The target is a helix-turn-helix transcriptional regulator from Arsenophonus. The site combines a largely hydrophobic helical surface with a strand near the N terminus and loops at both ends of the chain. The binder is a nanobody of 123 residues.

Target sequence: MNFKNSNNEQYKVTNDLELMPKLSPRELQILKMHCAGFTRCDIALKLNISVRTVDTHLINATKKYELDTFSQLKSMFIFKFLNVNRGLN

Starting nanobody: QVQLVESGGALVQPGGSLRLSCAASGFTGGLKIIRWYRQAPGKEREWVAGILTSFGLTSYEDSVKGRFTISRDDARNTVYLQMNSLKPEDTAVYYCAALRLSLDSPTEYYAYWGQGTQVTVSS

The predicted pose of the binder on its target:
């Protein structure tokens, strides 16, 4: 992956560095929104689904990583994101 | 439109201190990392430090641990790199970079670069 350095310009990085490769696209979207500070109600409203459906996705995502709690999944994701692609290449 | 502006680079003596600033604008909510990179003449750019701004979580390259501290001022949308006990080998152009996670796409994130600020550590 090559970044073009243009003075303060946005680069879209399309890469398949799947931080959470076991998750479905919807599960990852919900996880990202939760990590960004959206409440479960906010996520449900933005995605036009029920809060129960949001919770089901988070439970399923947690189980896919064989973790006991959603807090553990969230911590795993946060740490992976902090350290993603340090070379930016 | 996202913009990053570094400032604070200067000439300092060995053992001195310097604080770099990275002013970030144009970010709408979401999850982002602000990082410092540096590139010395004739060398590859290397990662120095990063902060996940929403949580204040920081990480540092081994050679700067204990000497450099990354911090944030949320009110000013600015990230700082406090550099203490500076050595000649810290001489480089320092770049601020940001990674913003896309909430609309499961696999995309955006990277942004500043222009760089020169730090020179010399007797």
């Amino acid at each position: 992956m090559n970044f073009k350095n243009s003075n303060n310009e946005q680069y879209k990085v399309t890469n398949d560095l799947e931080l959470m490769p076991k998750l479905s696209p919807r599960e990852l979207q919900i996880l990202k929104m939760h990590c960004a500070g959206f409440t479960r109600c906010d996520i449900a409203l933005k995605l036009n689904i029920s809060v129960r459906t949001v919770d089901t996705h988070l439970i399923n995502a947690t189980k896919k990583y064989e973790l006991d709690t959603f807090s553990q999944l969230k911590s795993m994701f946060i740490f992976k994101f902090l350290n993603v692609n340090r070379g930016l290449n | 439109q996202v913009q990053l502006v570094e400032s604070g680079g200067a000439l300092v003596q060995p053992g001195g201190s310097l604080r770099l600033s990275c002013a970030a604008s144009g970010f709408t909510g979401g999850l982002k990392i602000i990082r410092w990179y540096r590139q010395a003449p004739g060398k590859e750019r290397e990662w120095v430090a990063g902060i996940l701004t929403s949580f204040g979580l920081t990480s540092y390259e081994d050679s700067v641990k204990g000497r450099f501290t990354i911090s944030r001022d949320d009110a000013r949308n600015t990230v700082y790199l406090q550099m203490n006990s500076l050595k000649p080998e810290d001489t480089a152009v320092y770049y601020c970079a940001a990674l913003r996670l896309s909430l609309d796409s499961p696999t995309e994130y955006y990277a942004y670069w500043g222009q760089g600020t020169q730090v020179t550590v010399s007797s």

Structures and outcomes alike are computed rather than measured, with each change in binding reflecting how a structure prediction model rates that mutant's interface. Numbering is sequential along each chain and follows no antibody scheme. All substitutions are in the binder, and each mutant is made from and compared with the incumbent, the best design so far.

Binder Arg35 in CDR1 hydrogen-bonds to the backbone of target Leu82, Val84 and Asn85, while Leu101 in CDR3 rests against target Lys32, Phe77 and Phe81. What do R35K and L101I do?

Prediction: The pair is severely damaging, and the model cannot place the binder reliably. Lysine may be unable to reproduce arginine's spread of hydrogen bonds, or isoleucine's branching may fit poorly.

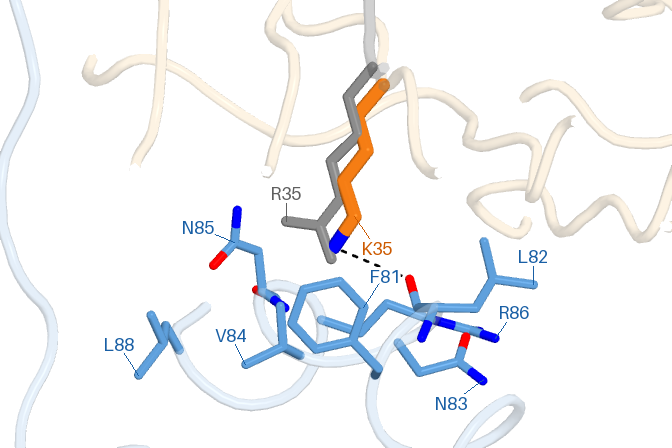
R35K near target Leu82, Val84, Asn85 and Arg86, with the old side chain gray, the new one orange and target residues blue. Dashes in these pictures mark polar contacts in a single prediction; some don't hold up in repeat predictions, and the text doesn't count them.

Binder Lys32 in CDR1 grazes target Phe81, and Ser59 in CDR2 grazes target Leu82, Asn83 and Arg86. How does K32S with S59Y fare?

Prediction: This mutant is damaging. Binder Ser32 has no lasting contact, while Tyr59 lies against target Leu82 and Arg86 and bonds to the former's backbone. Framework Tyr37 trades target Arg86 for Asn85, so the added ring may disturb an existing arrangement.

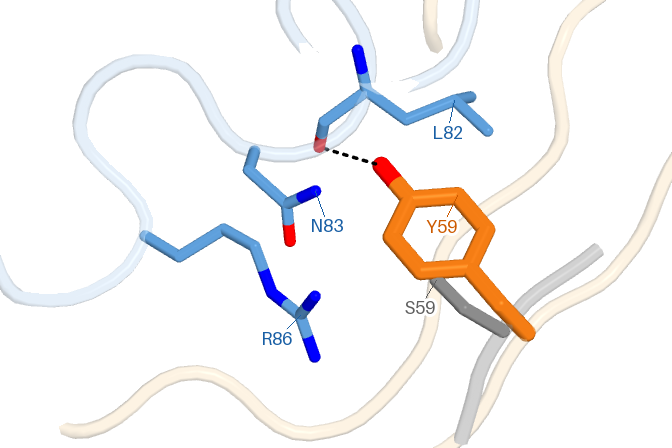
S59Y beside target Leu82, Asn83 and Arg86.

Gly50 in CDR2 just reaches target Leu82, and Ser102 in CDR3 makes a backbone hydrogen bond to target Lys32. What follows from G50E and S102F?

Prediction: The effect is strongly damaging, with no dependable complex. Glutamate may crowd a charge against the hydrophobic surface, though phenylalanine could also disrupt CDR3.

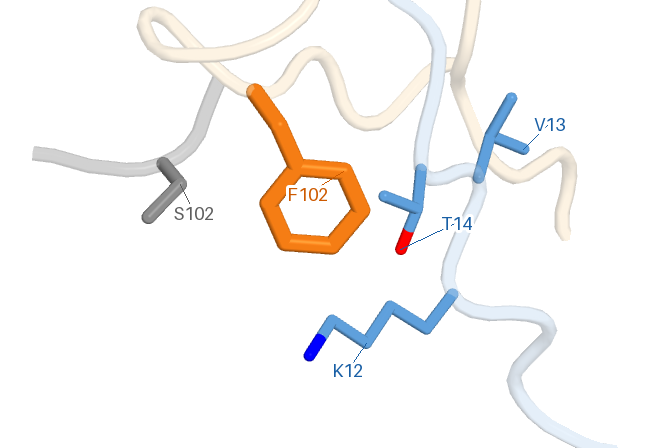
S102F laid onto the incumbent's pose, with target Lys12, Val13 and Thr14.

Leu57 in CDR2 brushes target Ile78 and Leu82. In CDR3, Glu108 forms a salt bridge with target Lys12, and Tyr109 pairs backbones with target Val13 and contacts Val84 and Asn85. What about L57G, E108R and Y109N?

Prediction: Together they are very damaging, and the binding mode becomes uncertain. Repulsion between arginine and target Lys12 is one possible cause.

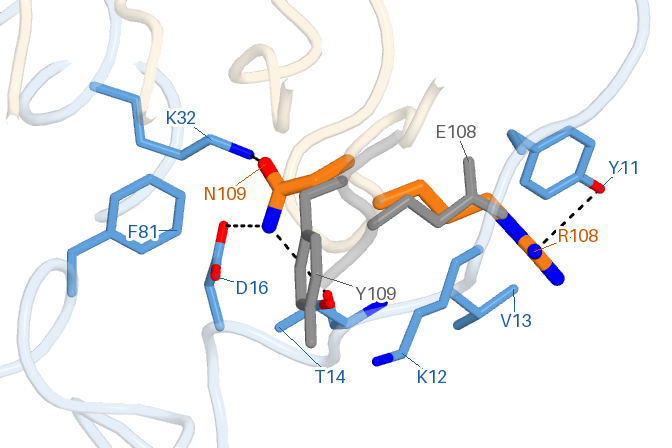
Y109N and E108R near target Lys12, Val13 and Thr14.

Binder Arg35 holds the target's C-terminal backbone. Leu103 in CDR3 sits against target Lys32, Met33, Ala36 and Phe38, with a backbone bond to Gln29. How do R35L and L103Y perform?

Prediction: They are severely damaging, leaving no trustworthy structure. A leucine side chain cannot donate arginine's hydrogen bonds, which may explain the loss, but neither substitution is tested alone.

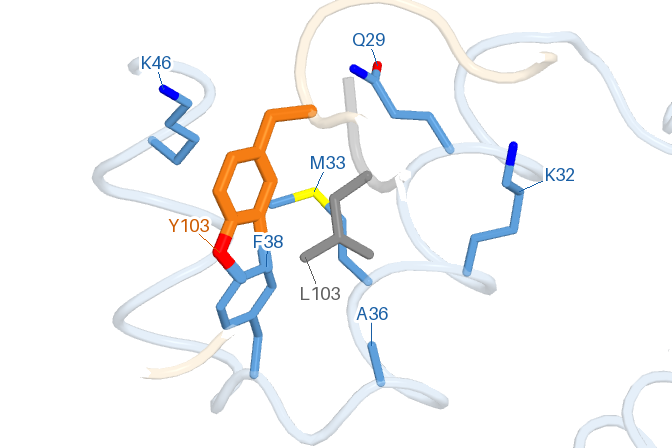
L103Y among target Gln29, Lys32, Met33, Ala36 and Phe38.

Binder Gly50 lies by target Leu82, binder Ser102 bonds to target Lys32, and Tyr110 in CDR3 leans on target Gln10 and Lys12. What is expected of G50E, S102G and Y110H?

Prediction: This combination is highly damaging, and its placement is unresolved. Both mutants containing G50E fare badly, which casts suspicion on the glutamate without clearing its companions.

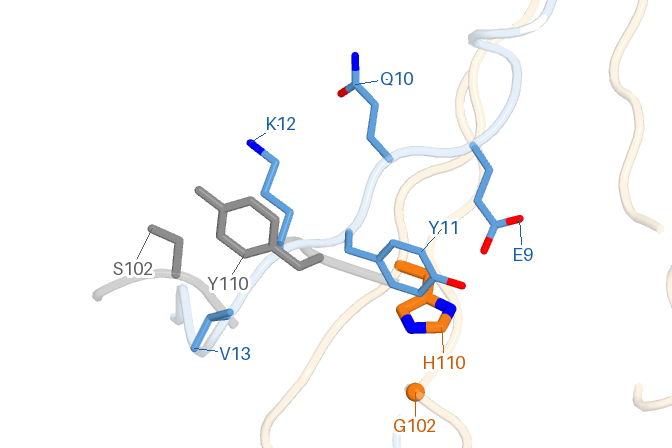
Y110H and S102G with target Gln10, Tyr11 and Lys12.

Leu31 in CDR1 contacts target Cys35 and Phe81, binder Leu103 covers the patch around target Met33, and Ala111 in CDR3 pairs backbones with target Tyr11. Where do L31P, L103G and A111D lead?

Prediction: The result is strongly damaging, without a credible bound arrangement. Glycine removes a hydrophobic side chain, proline constrains CDR1 and aspartate adds charge, any of which might be costly.

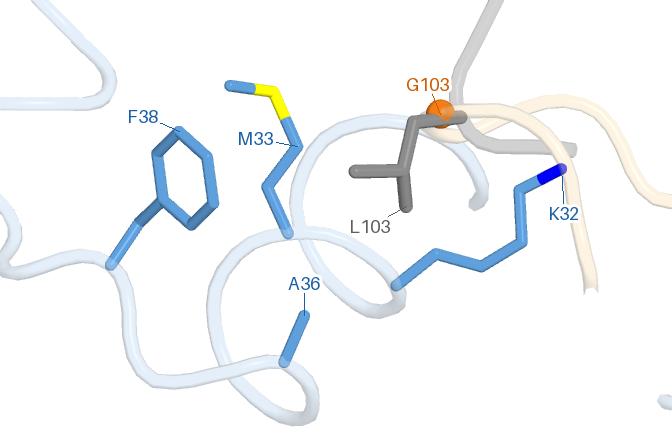
L103G laid onto the incumbent's pose, with target Lys32, Met33, Ala36 and Phe38.

Ile33 in CDR1 touches target Phe81 and Leu82, while binder Ala111 meets target Tyr11 through its backbone. What do I33L and A111L bring?

Prediction: The pair is advantageous and becomes the incumbent. Binder Leu33 keeps the same partners. Binder Leu111 retains the backbone bond and adds packing against target Tyr11 and Leu88, while binder Leu99 shifts from target Leu88 to Phe81. Extra hydrophobic burial beside the strand plausibly helps, although I33L may contribute.

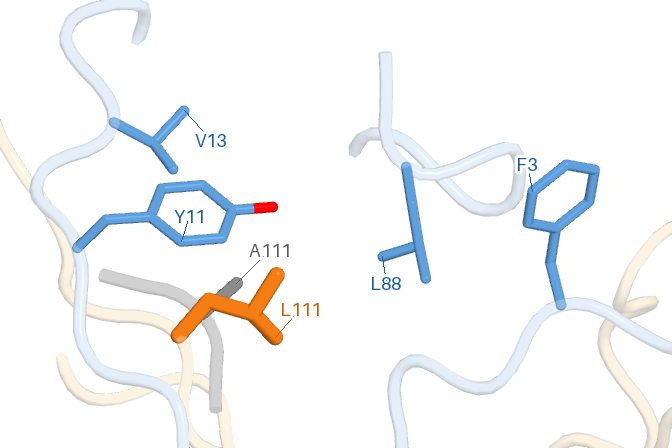
A111L among target Phe3, Tyr11, Val13 and Leu88.

Binder Leu103 still covers the target's Met33 patch, and binder Tyr109 lies along target Val13. How does L103V with Y109R compare?

Prediction: It is tolerated, with essentially no change, and the incumbent stays. Binder Val103 keeps target Met33 and Phe38, loses Lys32 and Ala36, and makes a backbone bond to Gln29. Binder Arg109 preserves the strand pairing and adds a salt bridge to target Asp16. Gains and losses may cancel.

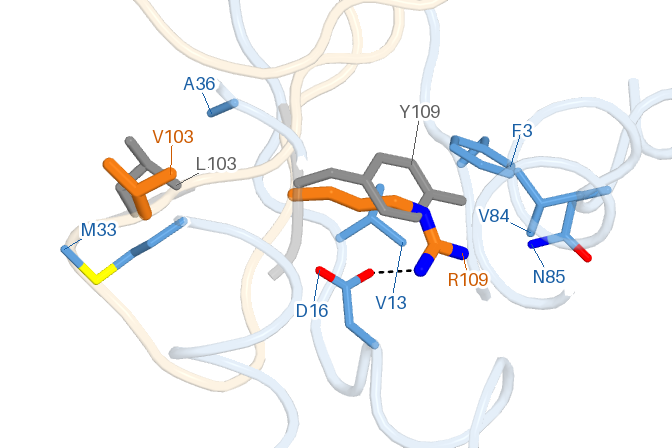
Y109R and L103V with target Val13, Asp16, Met33 and Ala36.

Binder Ser59 now rests on target Leu82, with binder Leu103 and Tyr109 at target Met33 and Val13, respectively. What happens with S59V, L103Q and Y109E?

Prediction: These are very damaging, and no reliable pose emerges. Glutamine may suit the hydrophobic patch poorly, and glutamate could repel target Asp16.

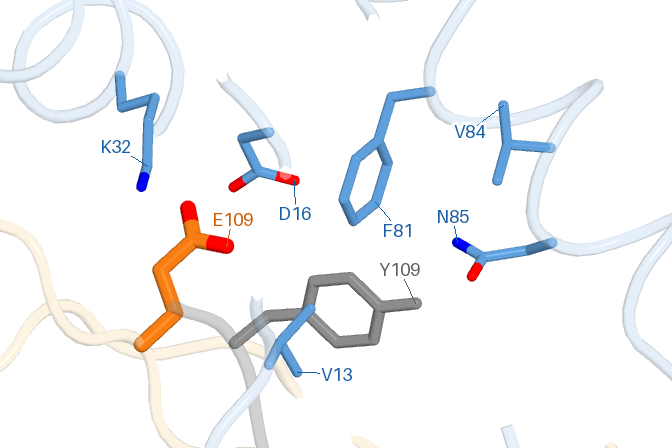
Y109E near target Val13, Asp16 and Val84.

Binder Leu33 contacts target Phe81 and Leu82, binder Ser59 shares the latter, and Leu99 in CDR3 shares the former. What is the effect of L33I, S59T and L99V?

Prediction: The mutant is severely damaging, and its contacts cannot be assigned. Isoleucine at 33 is compatible with the starting complex, so the reversion alone seems an unlikely explanation. All the new residues branch close to the backbone and may jointly spoil the fit.

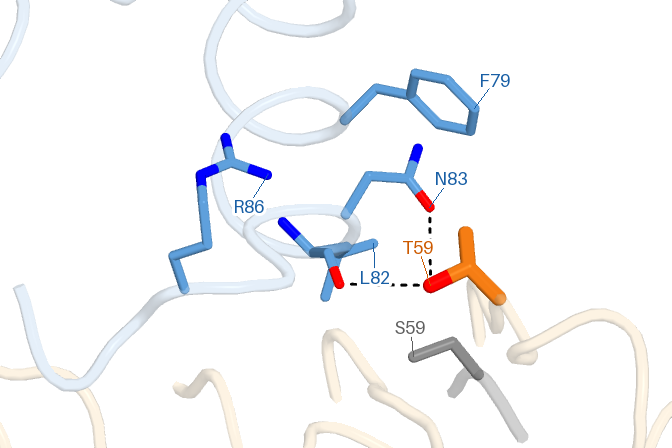
S59T beside target Phe79, Leu82, Asn83 and Arg86.

Binder Leu101 nestles against target Lys32, Phe77 and Phe81, and binder Leu103 occupies the neighbouring patch. How do L101W and L103E turn out?

Prediction: They are highly damaging, leaving the docking in doubt. Tryptophan may be too large for its space, and burying glutamate against nonpolar side chains is usually expensive.

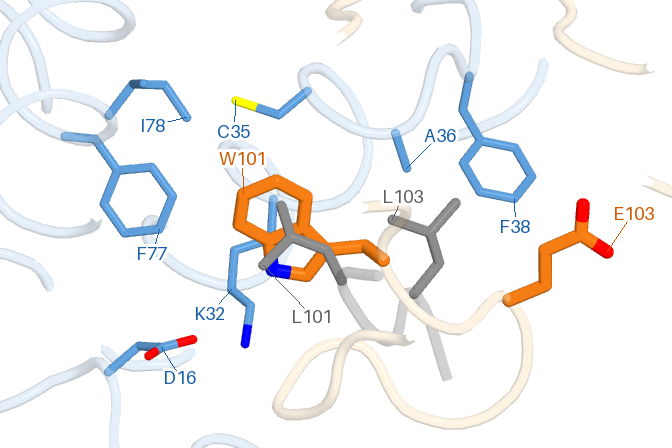
L101W and L103E with target Lys32, Ala36, Phe38 and Phe77.

Gly30 in CDR1 skims target Ala36, Thr58 in CDR2 skims target Leu82, and binder Leu33 presses on target Phe81 and Leu82. What comes of G30P, L33A and T58L?

Prediction: The outcome is strongly damaging, with no well-defined complex. Alanine probably gives up useful packing, and proline may forbid a loop shape that glycine allows.

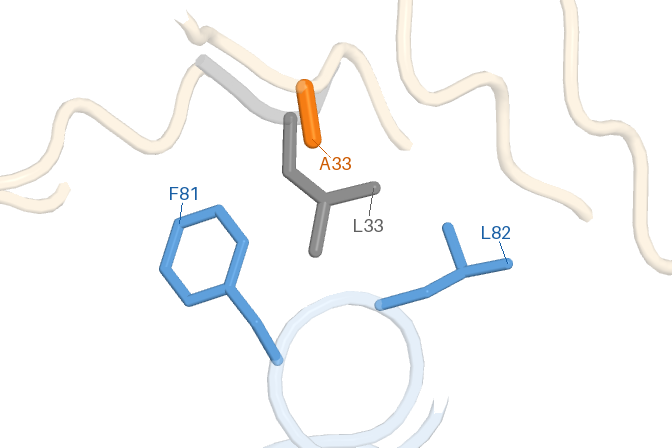
L33A facing target Phe81 and Leu82.

Binder Lys32 has only marginal contact with target Phe81. Binder Glu108 touches target Thr14 and forms a salt bridge with Lys12, while binder Tyr109 pairs with target Val13. What do K32I, E108L and Y109G do?

Prediction: This set is advantageous and is carried forward. Binder Leu108 pairs backbones with target Thr14 and reaches Asp16, Leu19, Phe77, Phe81 and Val84. Binder Ile32 and Gly109 make no persistent contact, but Pro106 gains a backbone bond to target Asp16. Glycine may let the loop rearrange so that burying leucine outweighs the lost salt bridge, though the contributions are not separated.

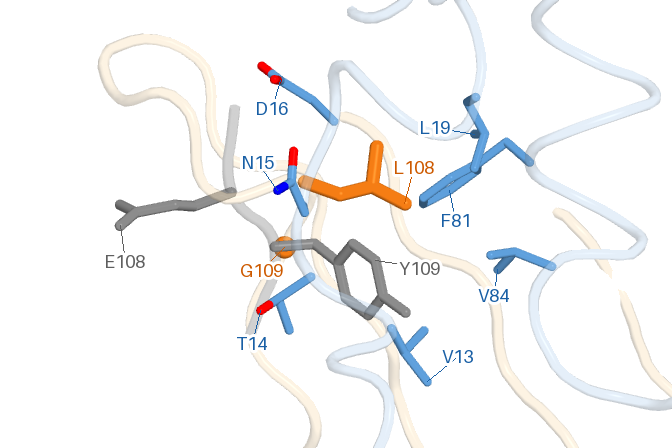
E108L and Y109G with target Thr14, Asp16, Leu19, Phe81 and Val84.

Phe55 in CDR2 lies on target Lys74 and Ile78, binder Leu103 covers the target's Met33 patch, and Asp104 in CDR3 brushes target Gln29. How do F55Y, L103Y and D104P fare?

Prediction: They are advantageous, giving a new incumbent. Binder Tyr55 keeps target Ile78 and hydrogen-bonds to the backbone of target Cys35. Binder Tyr103 retains the patch and adds a backbone bond to target Lys32. Binder Pro104 makes little contact, but Ser105 now bonds to target Asp16. Added hydrogen bonds and a stiffer loop may both help. Since L103Y is accommodated here, R35L looks the likelier culprit in their earlier pairing.

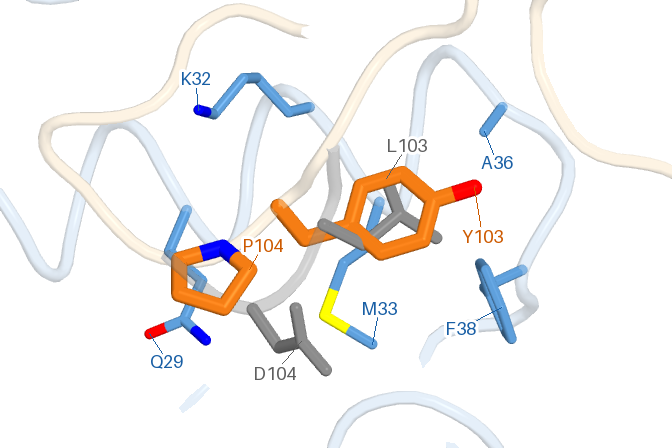
L103Y and D104P near target Gln29, Lys32, Met33 and Phe38, with the old binder laid onto the new pose.

Binder Tyr55 bonds to target Cys35, and binder Ser105 to target Asp16. Binder Leu108 now pairs with target Val13 and sits among target Leu19, Phe81 and Val84. What follows from Y55D, S105Y and L108Y?

Prediction: The change is severely damaging, and the binder's position becomes indeterminate. The tyrosines may overfill spaces suited to smaller residues, while aspartate is a poor partner for target Ile78.

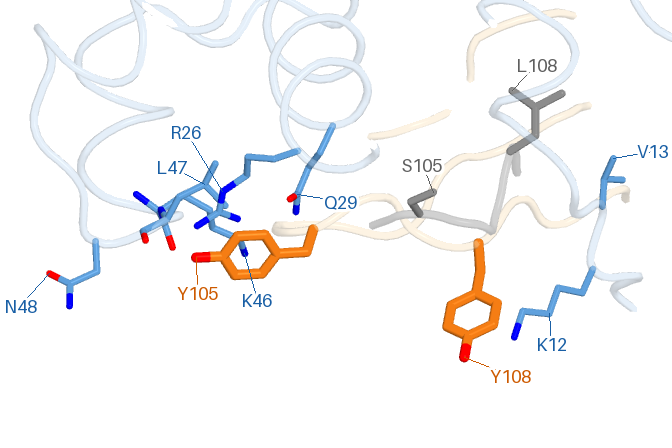
L108Y and S105Y laid onto the incumbent's pose, with target Lys12, Val13, Arg26 and Gln29.

Binder Tyr55 contacts target Cys35 and Ile78, binder Tyr103 spans the target's Met33 patch, and binder Gly109 now pairs backbones with target Val13. What about Y55F, Y103I and G109R?

Prediction: This mutant is very damaging, and the pose shifts. Binder Phe55 loses the hydrogen bond, and Ile103 packs only against target Met33, with a backbone bond to Gln29. Binder Arg109 bonds to target Thr14 and forms a salt bridge with Asp16, which binder Ser105 releases. The new polar contacts apparently cannot repay the lost ones and the reduced packing.

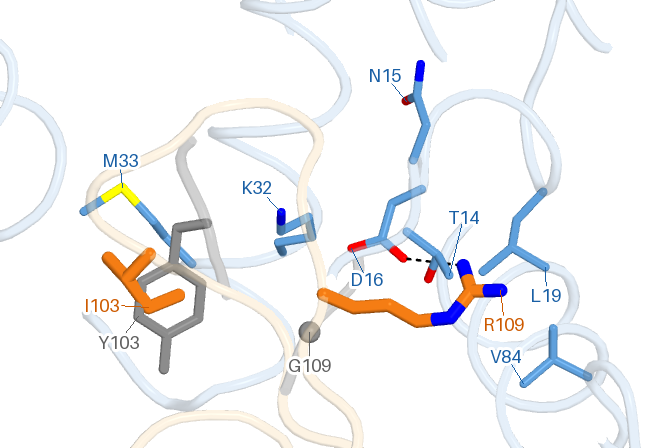
G109R and Y103I with target Thr14, Asp16, Lys32 and Met33.

Binder Tyr103 and Leu108 fill the patches around target Met33 and Leu19, respectively, while binder Pro104 grazes target Asp16, Gln29 and Lys32. How do Y103A, P104Q and L108V compare?

Prediction: They are strongly damaging. Binder Ala103 retains only target Met33, and binder Gln104 finds no stable partner. Binder Val108 keeps target Asp16, Leu19 and Phe81 but loses Val13 and Val84, pairing with Thr14 instead. Smaller side chains probably underfill both patches, and losing proline may loosen the loop.

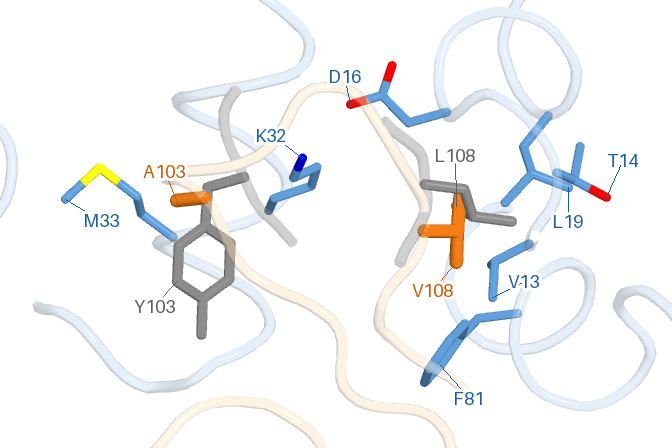
L108V and Y103A with target Val13, Leu19, Met33 and Phe81.

The best design is the incumbent established by F55Y, L103Y and D104P, which also carries K32I, I33L, E108L, Y109G and A111L. Together these substitutions are predicted to be highly advantageous over the start, and the interface is modelled with confidence.

Final nanobody: QVQLVESGGALVQPGGSLRLSCAASGFTGGLILIRWYRQAPGKEREWVAGILTSYGLTSYEDSVKGRFTISRDDARNTVYLQMNSLKPEDTAVYYCAALRLSYPSPTLGYLYWGQGTQVTVSS

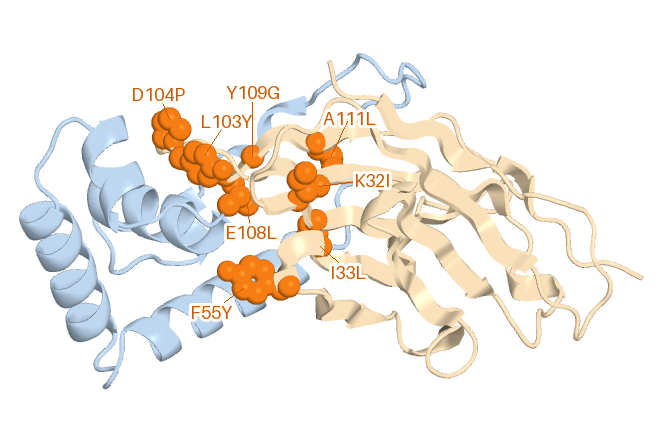
The whole final complex, with the target pale blue, the binder pale orange and side chains that differ from the start as orange spheres.

The predictions favor a binder that covers the target's hydrophobic helical surface with well-fitted nonpolar side chains. Binder leucines at 31, 33, 52, 99, 101 and 108 surround target Phe81, with the last also reaching target Val13, Leu19 and Val84. Binder position 103 favors a residue broad enough to span target Lys32, Met33, Ala36 and Phe38, as tyrosine and leucine do, although valine is tolerated alongside Y109R.

Many of the favored polar contacts are to the target's backbone. Binder Arg35 and Tyr37 hold the C-terminal segment, and binder Tyr55 bonds to target Cys35. CDR3 pairs with the target's strand through binder Leu108, Gly109 and Leu111, while the small binder Ser105 engages target Asp16.

The predictions disfavor mutants that replace binder Arg35 or Ser59, introduce acidic residues at 50, 55, 103, 109 or 111, cut 33 or 103 down to a tiny side chain, or put large aromatics at 101, 105 or 108. Because every mutant combines substitutions, these preferences for individual positions remain inferences.